The target is the copper chaperone PCu(A)C from Gemmatimonas, or possibly one domain of it.

Target sequence: MSACATAEPPPSGRIVTSAWARPADSGATGGAYLTILNADSVAVELVSASSPVAVATEVHETMEHDGMSHMMPRTTVPIAPRDSMVMKPGGLHLMLMQLTRALVVNDTIPMTLRFSRGDSVMVRIPVVSP

Starting nanobody, numbered sequentially along the chain like the target: QVQLVESGGGVVQAGGSLRLSCAASGSNFIILLMAWYRQAPGNVRRLVAAIISSSGRTNYEDSVRGRFTISRDNAENTVSLQMNSLKPEDTAIYYCNVDLQYSPDRPPYRSWGQGTQVTVSS

Predicted structure:
């Protein structure tokens, strides 16, 4: 029944939700977190992130080795079809290396996320008190 | 706990060179970012140069670009600042600064050295 099926199109592409960043000093390392839904039927990878508020943005992952936790940078992060990648403290997250300005509560951070299929998503990430 | 030990400061004539060094010692952290800041009399502390530990990417204050070189030794947790073609305007207390990650679920911690005096005479 086409009328029942056409109310709204299904979501497609990459959809970012639950974004936030912690406050941090100029020149220091900041942290940001978000969730990326891959709403397509084809797998993708997050291949880079950038923001004008940092010299470099890196994706880091908490890893366990010999019962100890430590962080390692990731060059790419895969996202399965119809699945989400969740970033949170103590897990997968964005590190804002060498902030070009302080991040203060109630500011927003522009962030560009780039994917293996050539598309990108721009988001504004609120700075909040944790 | 981290201990930051700075060395290499002193008095030098304009046009001369100095090499600053800072060694970070301690355990249970990784170093994310190492930097040199400076503070001239009557001024705020300002970034001179920084190096990102993961990539080795560097950044410099405009007034020192081409004259100063920041470098690191990951095995010794040491950051250095080679300062060439020194000018009287470079006279300041130079501070080592590091960003440390002690726990993956906590924000990085900024630690500062005690400072080392650089004086450039004409």

All structures here are computer models, and every effect on binding is predicted from them rather than measured.

The first trial, L33I+R57I+R110Y, is predicted to weaken binding. In the starting binder, R110 in CDR3 forms a salt bridge with target D25 and a hydrogen bond to the backbone of S26. Tyrosine rests against target G27 and A28 but makes neither bond. In CDR2, I57 likewise cannot replace the arginine's hydrogen bond to the target's V55 backbone, and binder P104 loses its backbone bond to target G90. These polar losses probably outweigh the contact that I33 in CDR1 adds with target M97.

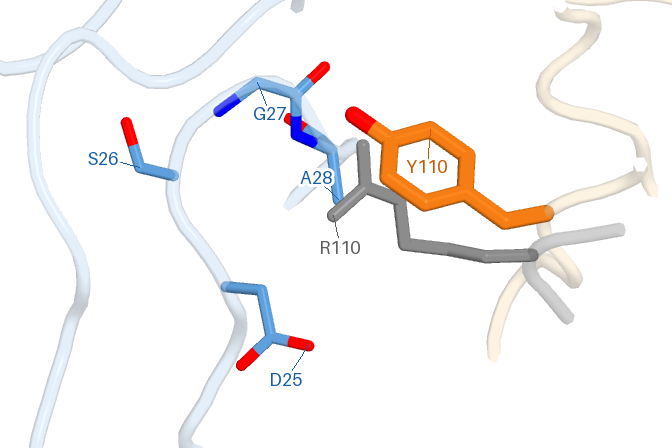
R110Y beside target D25, S26, G27 and A28, with the old side chain in gray, the new one in orange and target residues in blue. Each close-up shows one of several predicted models, with close polar atoms joined by dashes; some don't hold up in repeat predictions, and the text doesn't count them.

With S55N+D99E+P108G, the binder is far less likely to bind, by the model, and no reliable placement emerges. Binder S55 only skims target E58, but D99 and P108 in CDR3 both engage target T29, the aspartate through hydrogen bonds and the proline through packing. Glutamate may be too long for those bonds, while glycine removes the ring and loosens the loop.

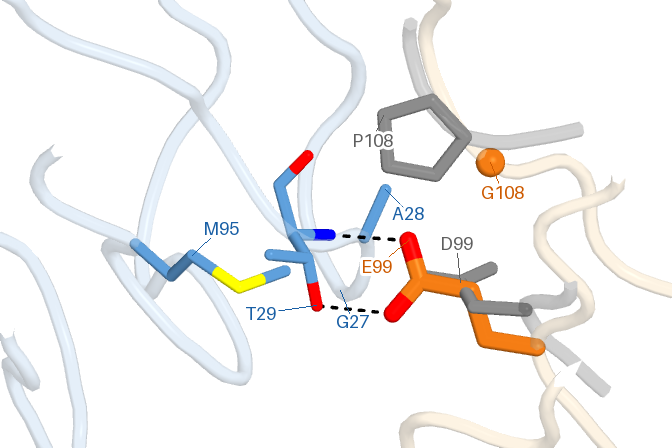
D99E and P108G near target G27, A28, T29 and M95.

L32A+N59F+D99Y is also predicted to bind much worse, with no dependable pose. Alanine shortens a CDR1 side chain that lies against target T29 and M95, phenylalanine puts a bulky ring beside target Q98, and tyrosine replaces the aspartate bonded to T29. Any of these could be responsible.

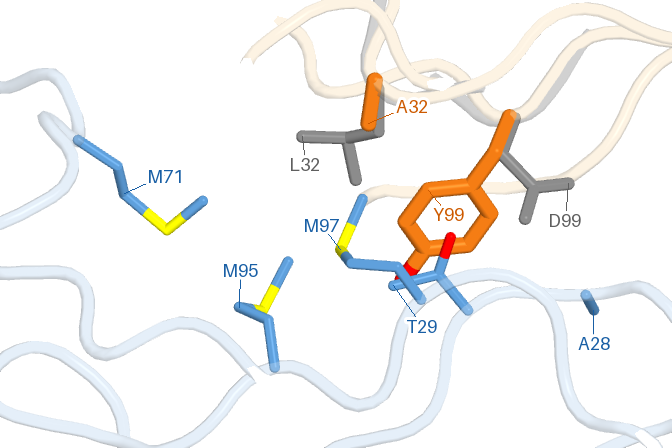
D99Y and L32A, laid onto the earlier pose, with target A28, T29, M71, M95 and M97.

The CDR2 pair I52V+R57K is predicted to bind more weakly, and the binder shifts on the target. V52 meets target E58 instead of M97, and K57 drifts toward target S48, leaving the bond to V55 behind. Binder Y37 and L47 find new contacts with target Q98 and V55, but binder L32 comes away from T29 and M95. Even chemically conservative substitutions can move a whole interface.

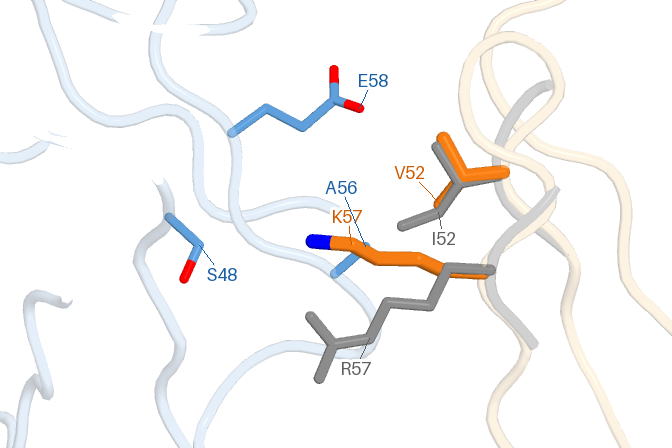
I52V and R57K near target S48, A56 and E58, with the old binder laid onto the new pose.

Next, L33N+R110K lowers the predicted likelihood of binding. The amide of N33 adds a hydrogen bond to target Q98, which leucine could only lean against. K110 keeps the positive charge and the contact with target A28, but trades arginine's bonds to D25 and S26 for one to the G27 backbone. That trade may be the cost, although the two substitutions are not tested separately.

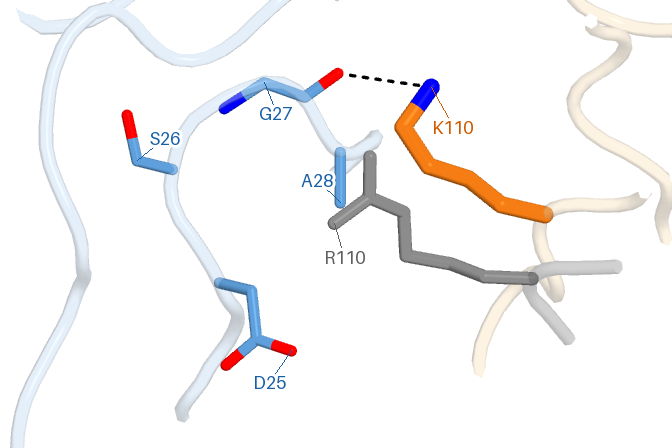
R110K alongside target D25, S26, G27 and A28.

Predicted binding falls sharply with L33F+P107L, and the model cannot settle on a complex. Binder L33 sits against target Q98, and P107 against target R22. A phenyl ring may crowd the first site, or losing proline's rigidity may unsettle CDR3, but there are no trustworthy new contacts to decide between these ideas.

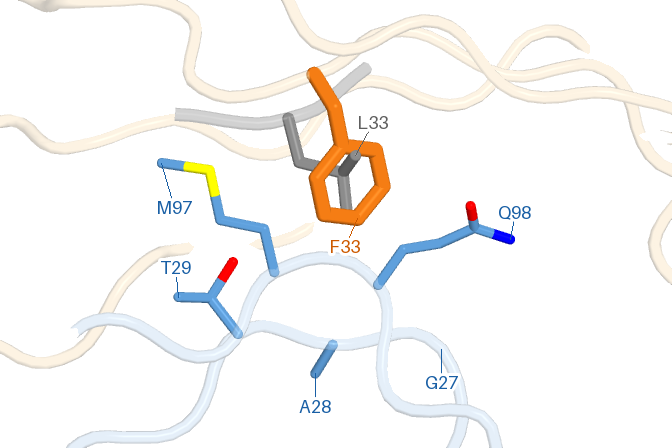
L33F among target G27, A28, T29, M97 and Q98.

R57Q+D105M is predicted to strengthen binding and becomes the working design. Binder D105 at the tip of CDR3 hardly reaches target P89 and G90, whereas methionine settles against both. A flexible, nonpolar side chain plausibly suits a proline ring and a bare glycine better than a carboxylate does. Q57 gives up the bond to target V55 and only brushes V55 and A56, so that bond is evidently dispensable in this combination.

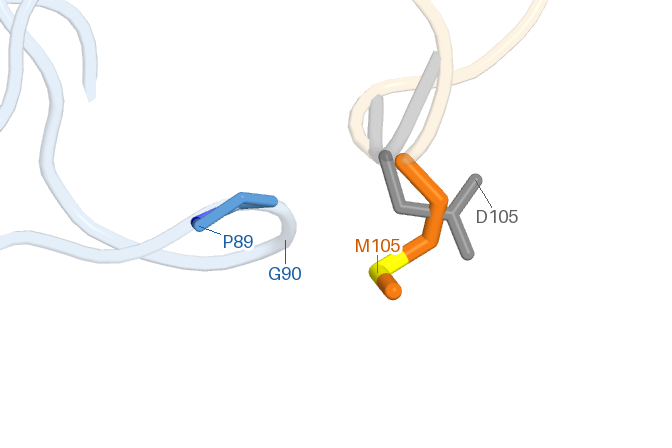
D105M next to target P89 and G90.

Against this new working design, I30L+L33F is predicted to bind worse. L30 keeps the contact with target M71, and F33 reaches M97 as well as Q98, so the substituted sites look sound. The losses lie in CDR3, where D99 fits less closely against target T29 and P104 loses its backbone bond to G90. Although binder I52 gains a contact with target A56, the reshaped CDR1 may disturb the neighbouring loop.

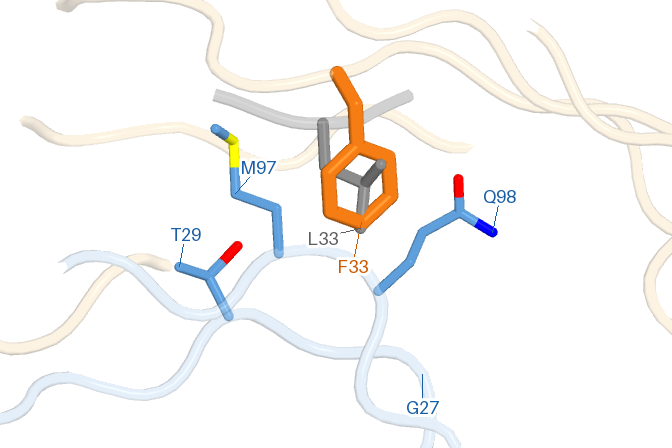
L33F with target G27, T29, M97 and Q98.

The model finds N28S+I30T+Q101F more likely to bind, and all three substitutions join the working design. Where binder Q101 contacted only target M71, phenylalanine spreads across S69, H70 and M71, a strand that offers a broad surface for an aromatic ring. In CDR1, the smaller T30 touches H70 and M71 lightly, perhaps leaving room for that ring, and S28 just reaches target M68. Binder P104 exchanges its backbone bond with target G90 for one with R22 and leaves M71, while L32 eases away from M95. The ring is an appealing explanation, but its share is not isolated.

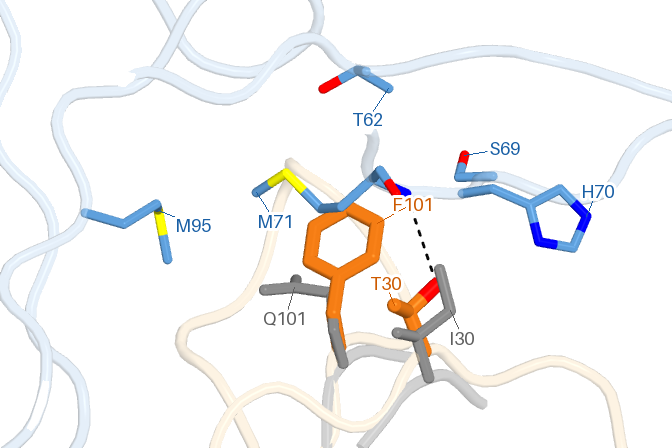
Q101F and I30T beside target T62, S69, H70, M71 and M95.

N59D+R106S is predicted to weaken binding greatly, leaving no credible pose. Binder N59 lies against target Q98, and R106 only grazes target R22. Aspartate could place an unpartnered charge at the interface, and the pair makes the binder more negative overall, but such modest contacts do not explain so large an effect.

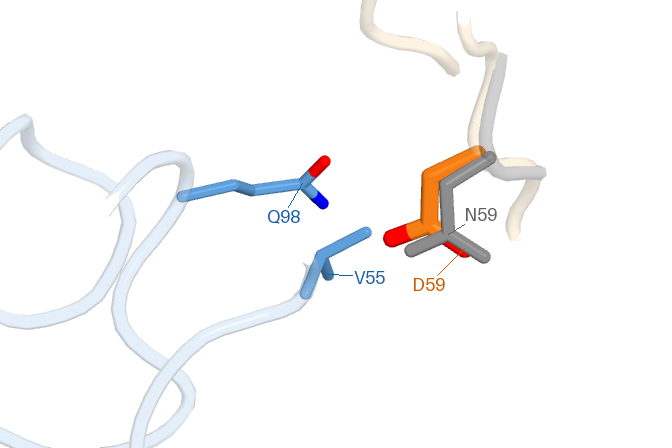
N59D, laid onto the earlier pose, near target V55 and Q98.

For I52Y+P108I+R110Y, the prediction is again much weaker binding with no well-defined complex. Tyrosine enlarges the binder side chain that meets target M97, isoleucine replaces the proline at target T29, and the other tyrosine displaces the arginine bonded to the S26 backbone. Crowding and a change in CDR3 shape are both plausible causes.

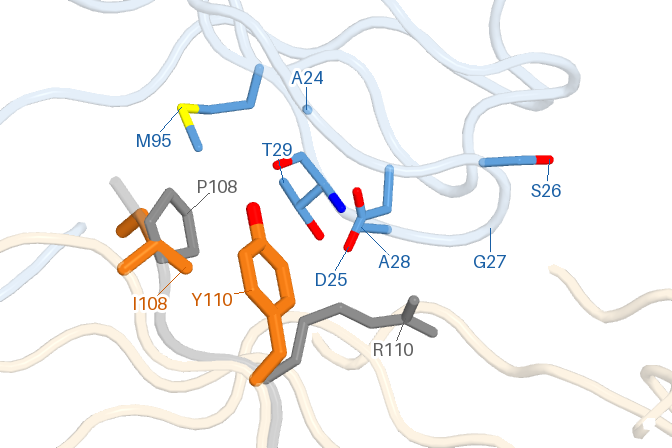
R110Y and P108I, laid onto the earlier pose, with target residues A24 through T29 and M95.

L33N+S103K is predicted to bind more tightly and is carried forward. N33 gives up leucine's contact with target A28 but hydrogen bonds to Q98, pairing one amide with another. Binder position 103 has no lasting target contact as either serine or lysine, yet the loop around it adjusts. P104 regains its backbone bond to target G90 and meets S69, while losing some packing at T62 and G90, and M105 takes over the backbone bond to R22. L33N fared worse earlier alongside R110K, which suggests that its value depends on the surrounding substitutions.

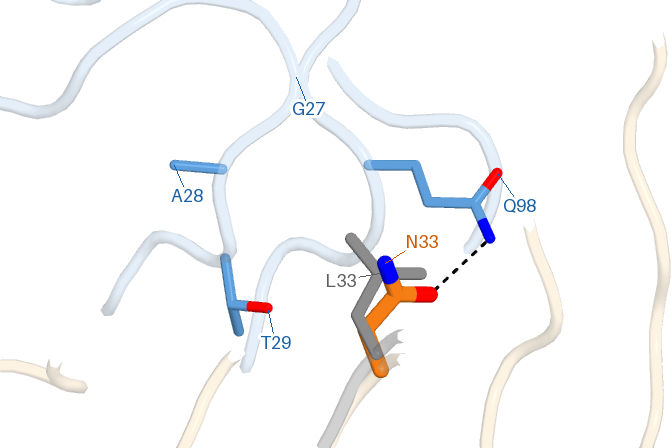
L33N near target G27, A28, T29 and Q98.

With T30I+S53T+R110K, predicted binding is far worse. In the working design, binder T30 now hydrogen bonds to the backbone of target M71. Isoleucine contacts H70 and M71 but has no hydroxyl for that bond, and binder F101 withdraws from S69 and H70. M105 also loses its bond to target R22. K110 gains a bond to the target's G27 backbone without rescuing the design, and binder position 53 stays clear of the target.

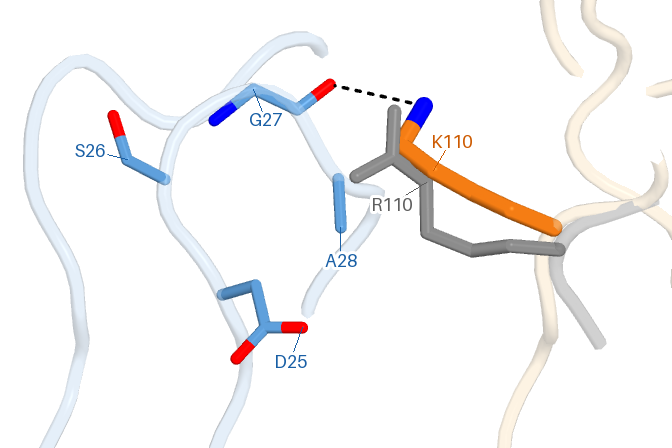
R110K beside target D25, S26, G27 and A28.

S28T+L32D+N59T makes binding much less likely in the model, which finds no convincing arrangement. Binder L32 sits loosely among target T29, H60, M71, M95 and M97, and burying a charge amid those methionines would probably be costly. The two threonines also add branching where the binder meets target M68 and approaches V55 and Q98, so the aspartate is only a suspect.

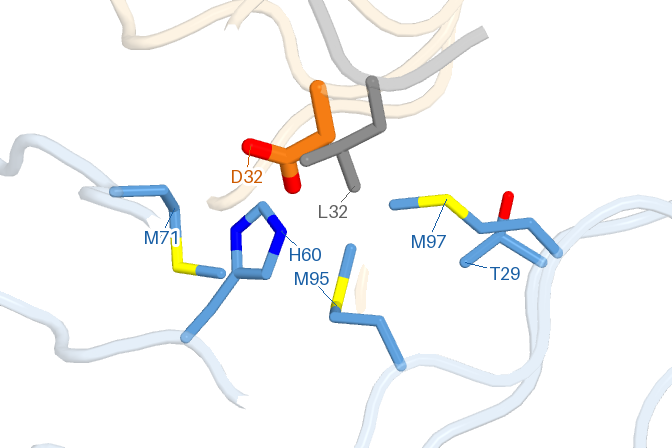
L32D among target T29, H60, M71, M95 and M97.

T30I+P108I is predicted to bind far more weakly. I108 keeps the contact with target T29 and adds M95, but I30 again forfeits the bond to the M71 backbone. Binder F101 again leaves S69 and H70, this time toward T62, and binder S54 loses target P73. Seeing the ring displaced in both T30I variants suggests that threonine helps it sit properly, even though isoleucine was the original residue.

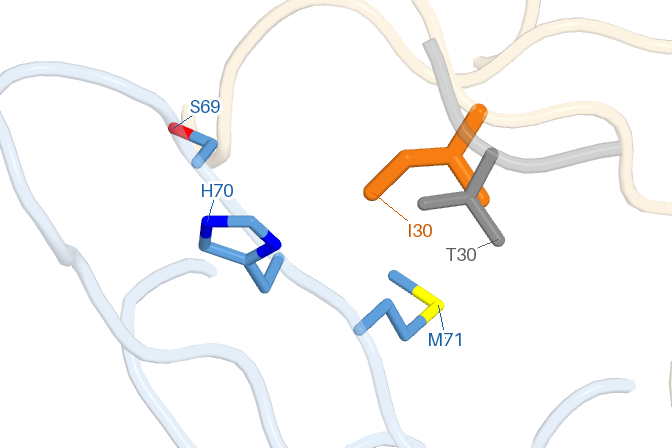
T30I next to target S69, H70 and M71.

A large drop in predicted binding follows L32V+N33D+F101Y, and the pose becomes uncertain. Each change is chemically small: valine shortens the binder's reach toward the target methionines, aspartate removes the amide donor facing target Q98, and tyrosine adds a hydroxyl to the ring on S69, H70 and M71. Their individual costs are unknown.

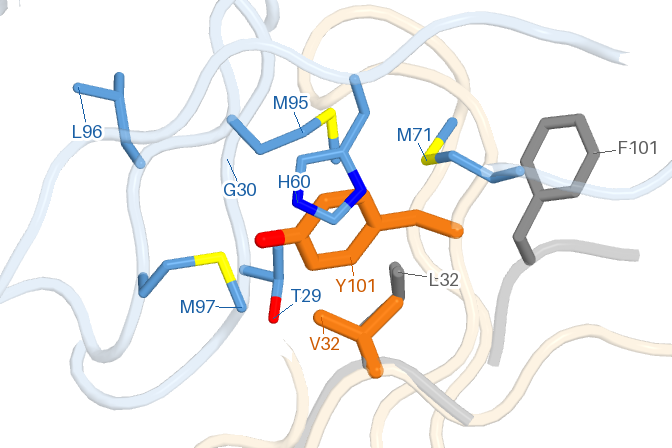
F101Y and L32V, laid onto the earlier pose, with target T29, G30, H60, M71, M95, L96 and M97.

D99L+F101W is predicted to bind much worse and yields no reliable complex. Leucine is close to aspartate in size, but its side chain cannot hydrogen bond to target T29. Tryptophan may also be too wide for the space phenylalanine occupies by target H70 and M71.

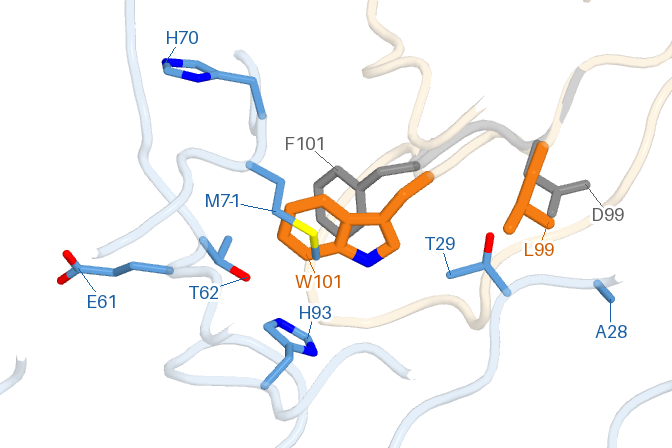
F101W and D99L, laid onto the earlier pose, near target A28, T29, E61, T62, H70, M71 and H93.

Finally, I52F+N59Q+R110H is far less likely to bind, by the model, and cannot be placed with confidence. As with tyrosine before, a ring at binder position 52 may crowd target M97. Glutamine lengthens a side chain near target V55 and Q98, while histidine lacks the reach and dependable charge of the arginine beside target A28.

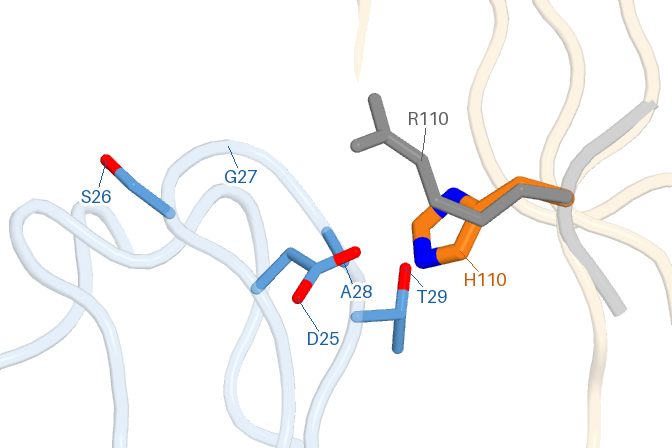
R110H, laid onto the earlier pose, with target D25, S26, G27, A28 and T29.

The best design carries N28S+I30T+L33N+R57Q+Q101F+S103K+D105M. It is predicted to bind far better than the starting nanobody, and its interface is modelled with confidence.

Final sequence: QVQLVESGGGVVQAGGSLRLSCAASGSSFTILNMAWYRQAPGNVRRLVAAIISSSGQTNYEDSVRGRFTISRDNAENTVSLQMNSLKPEDTAIYYCNVDLFYKPMRPPYRSWGQGTQVTVSS

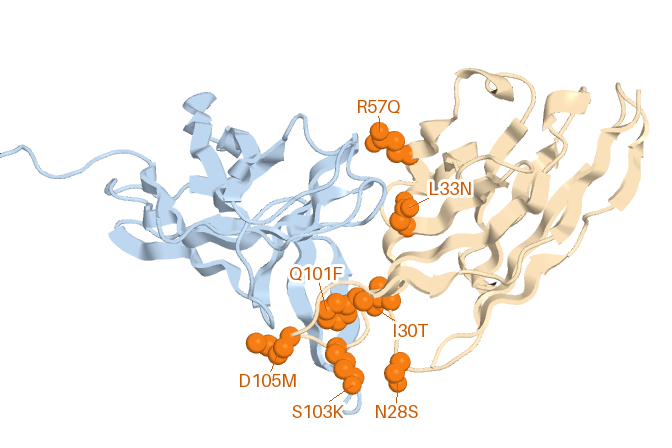
The whole final complex, with the target in pale blue, the binder in pale orange and side chains that differ from the start as orange spheres.

For this target, the predictions favor a binder that covers the strand from M68 to M71 while holding the loops around T29 and P89. On the strand, that means phenylalanine at binder position 101, with a small hydroxyl-bearing threonine at 30 to bond to the M71 backbone and serine at 28 against M68. At the loops, it means aspartate at 99 to hydrogen bond to target T29, a nonpolar methionine at 105 against target P89, and prolines at 104, 107 and 108 in a CDR3 whose backbone bonds to target G90 and R22. Binder N33 offers an amide to target Q98, S54 bonds to target E58, and the aliphatic I52 meets target M97. Arginine remains the preferred residue at 110, although its initial salt bridge is absent from the final model.

The predictions disfavor variants that replace binder D99, R110 or the CDR3 prolines tested, shrink or charge L32, alter N59, put aromatic rings at 33 or 52, enlarge F101, or restore isoleucine at 30 beside that ring. Because every trial combines substitutions, these preferences are best read as patterns across designs, and an added contact appears to help only when the neighbouring loops keep their hold.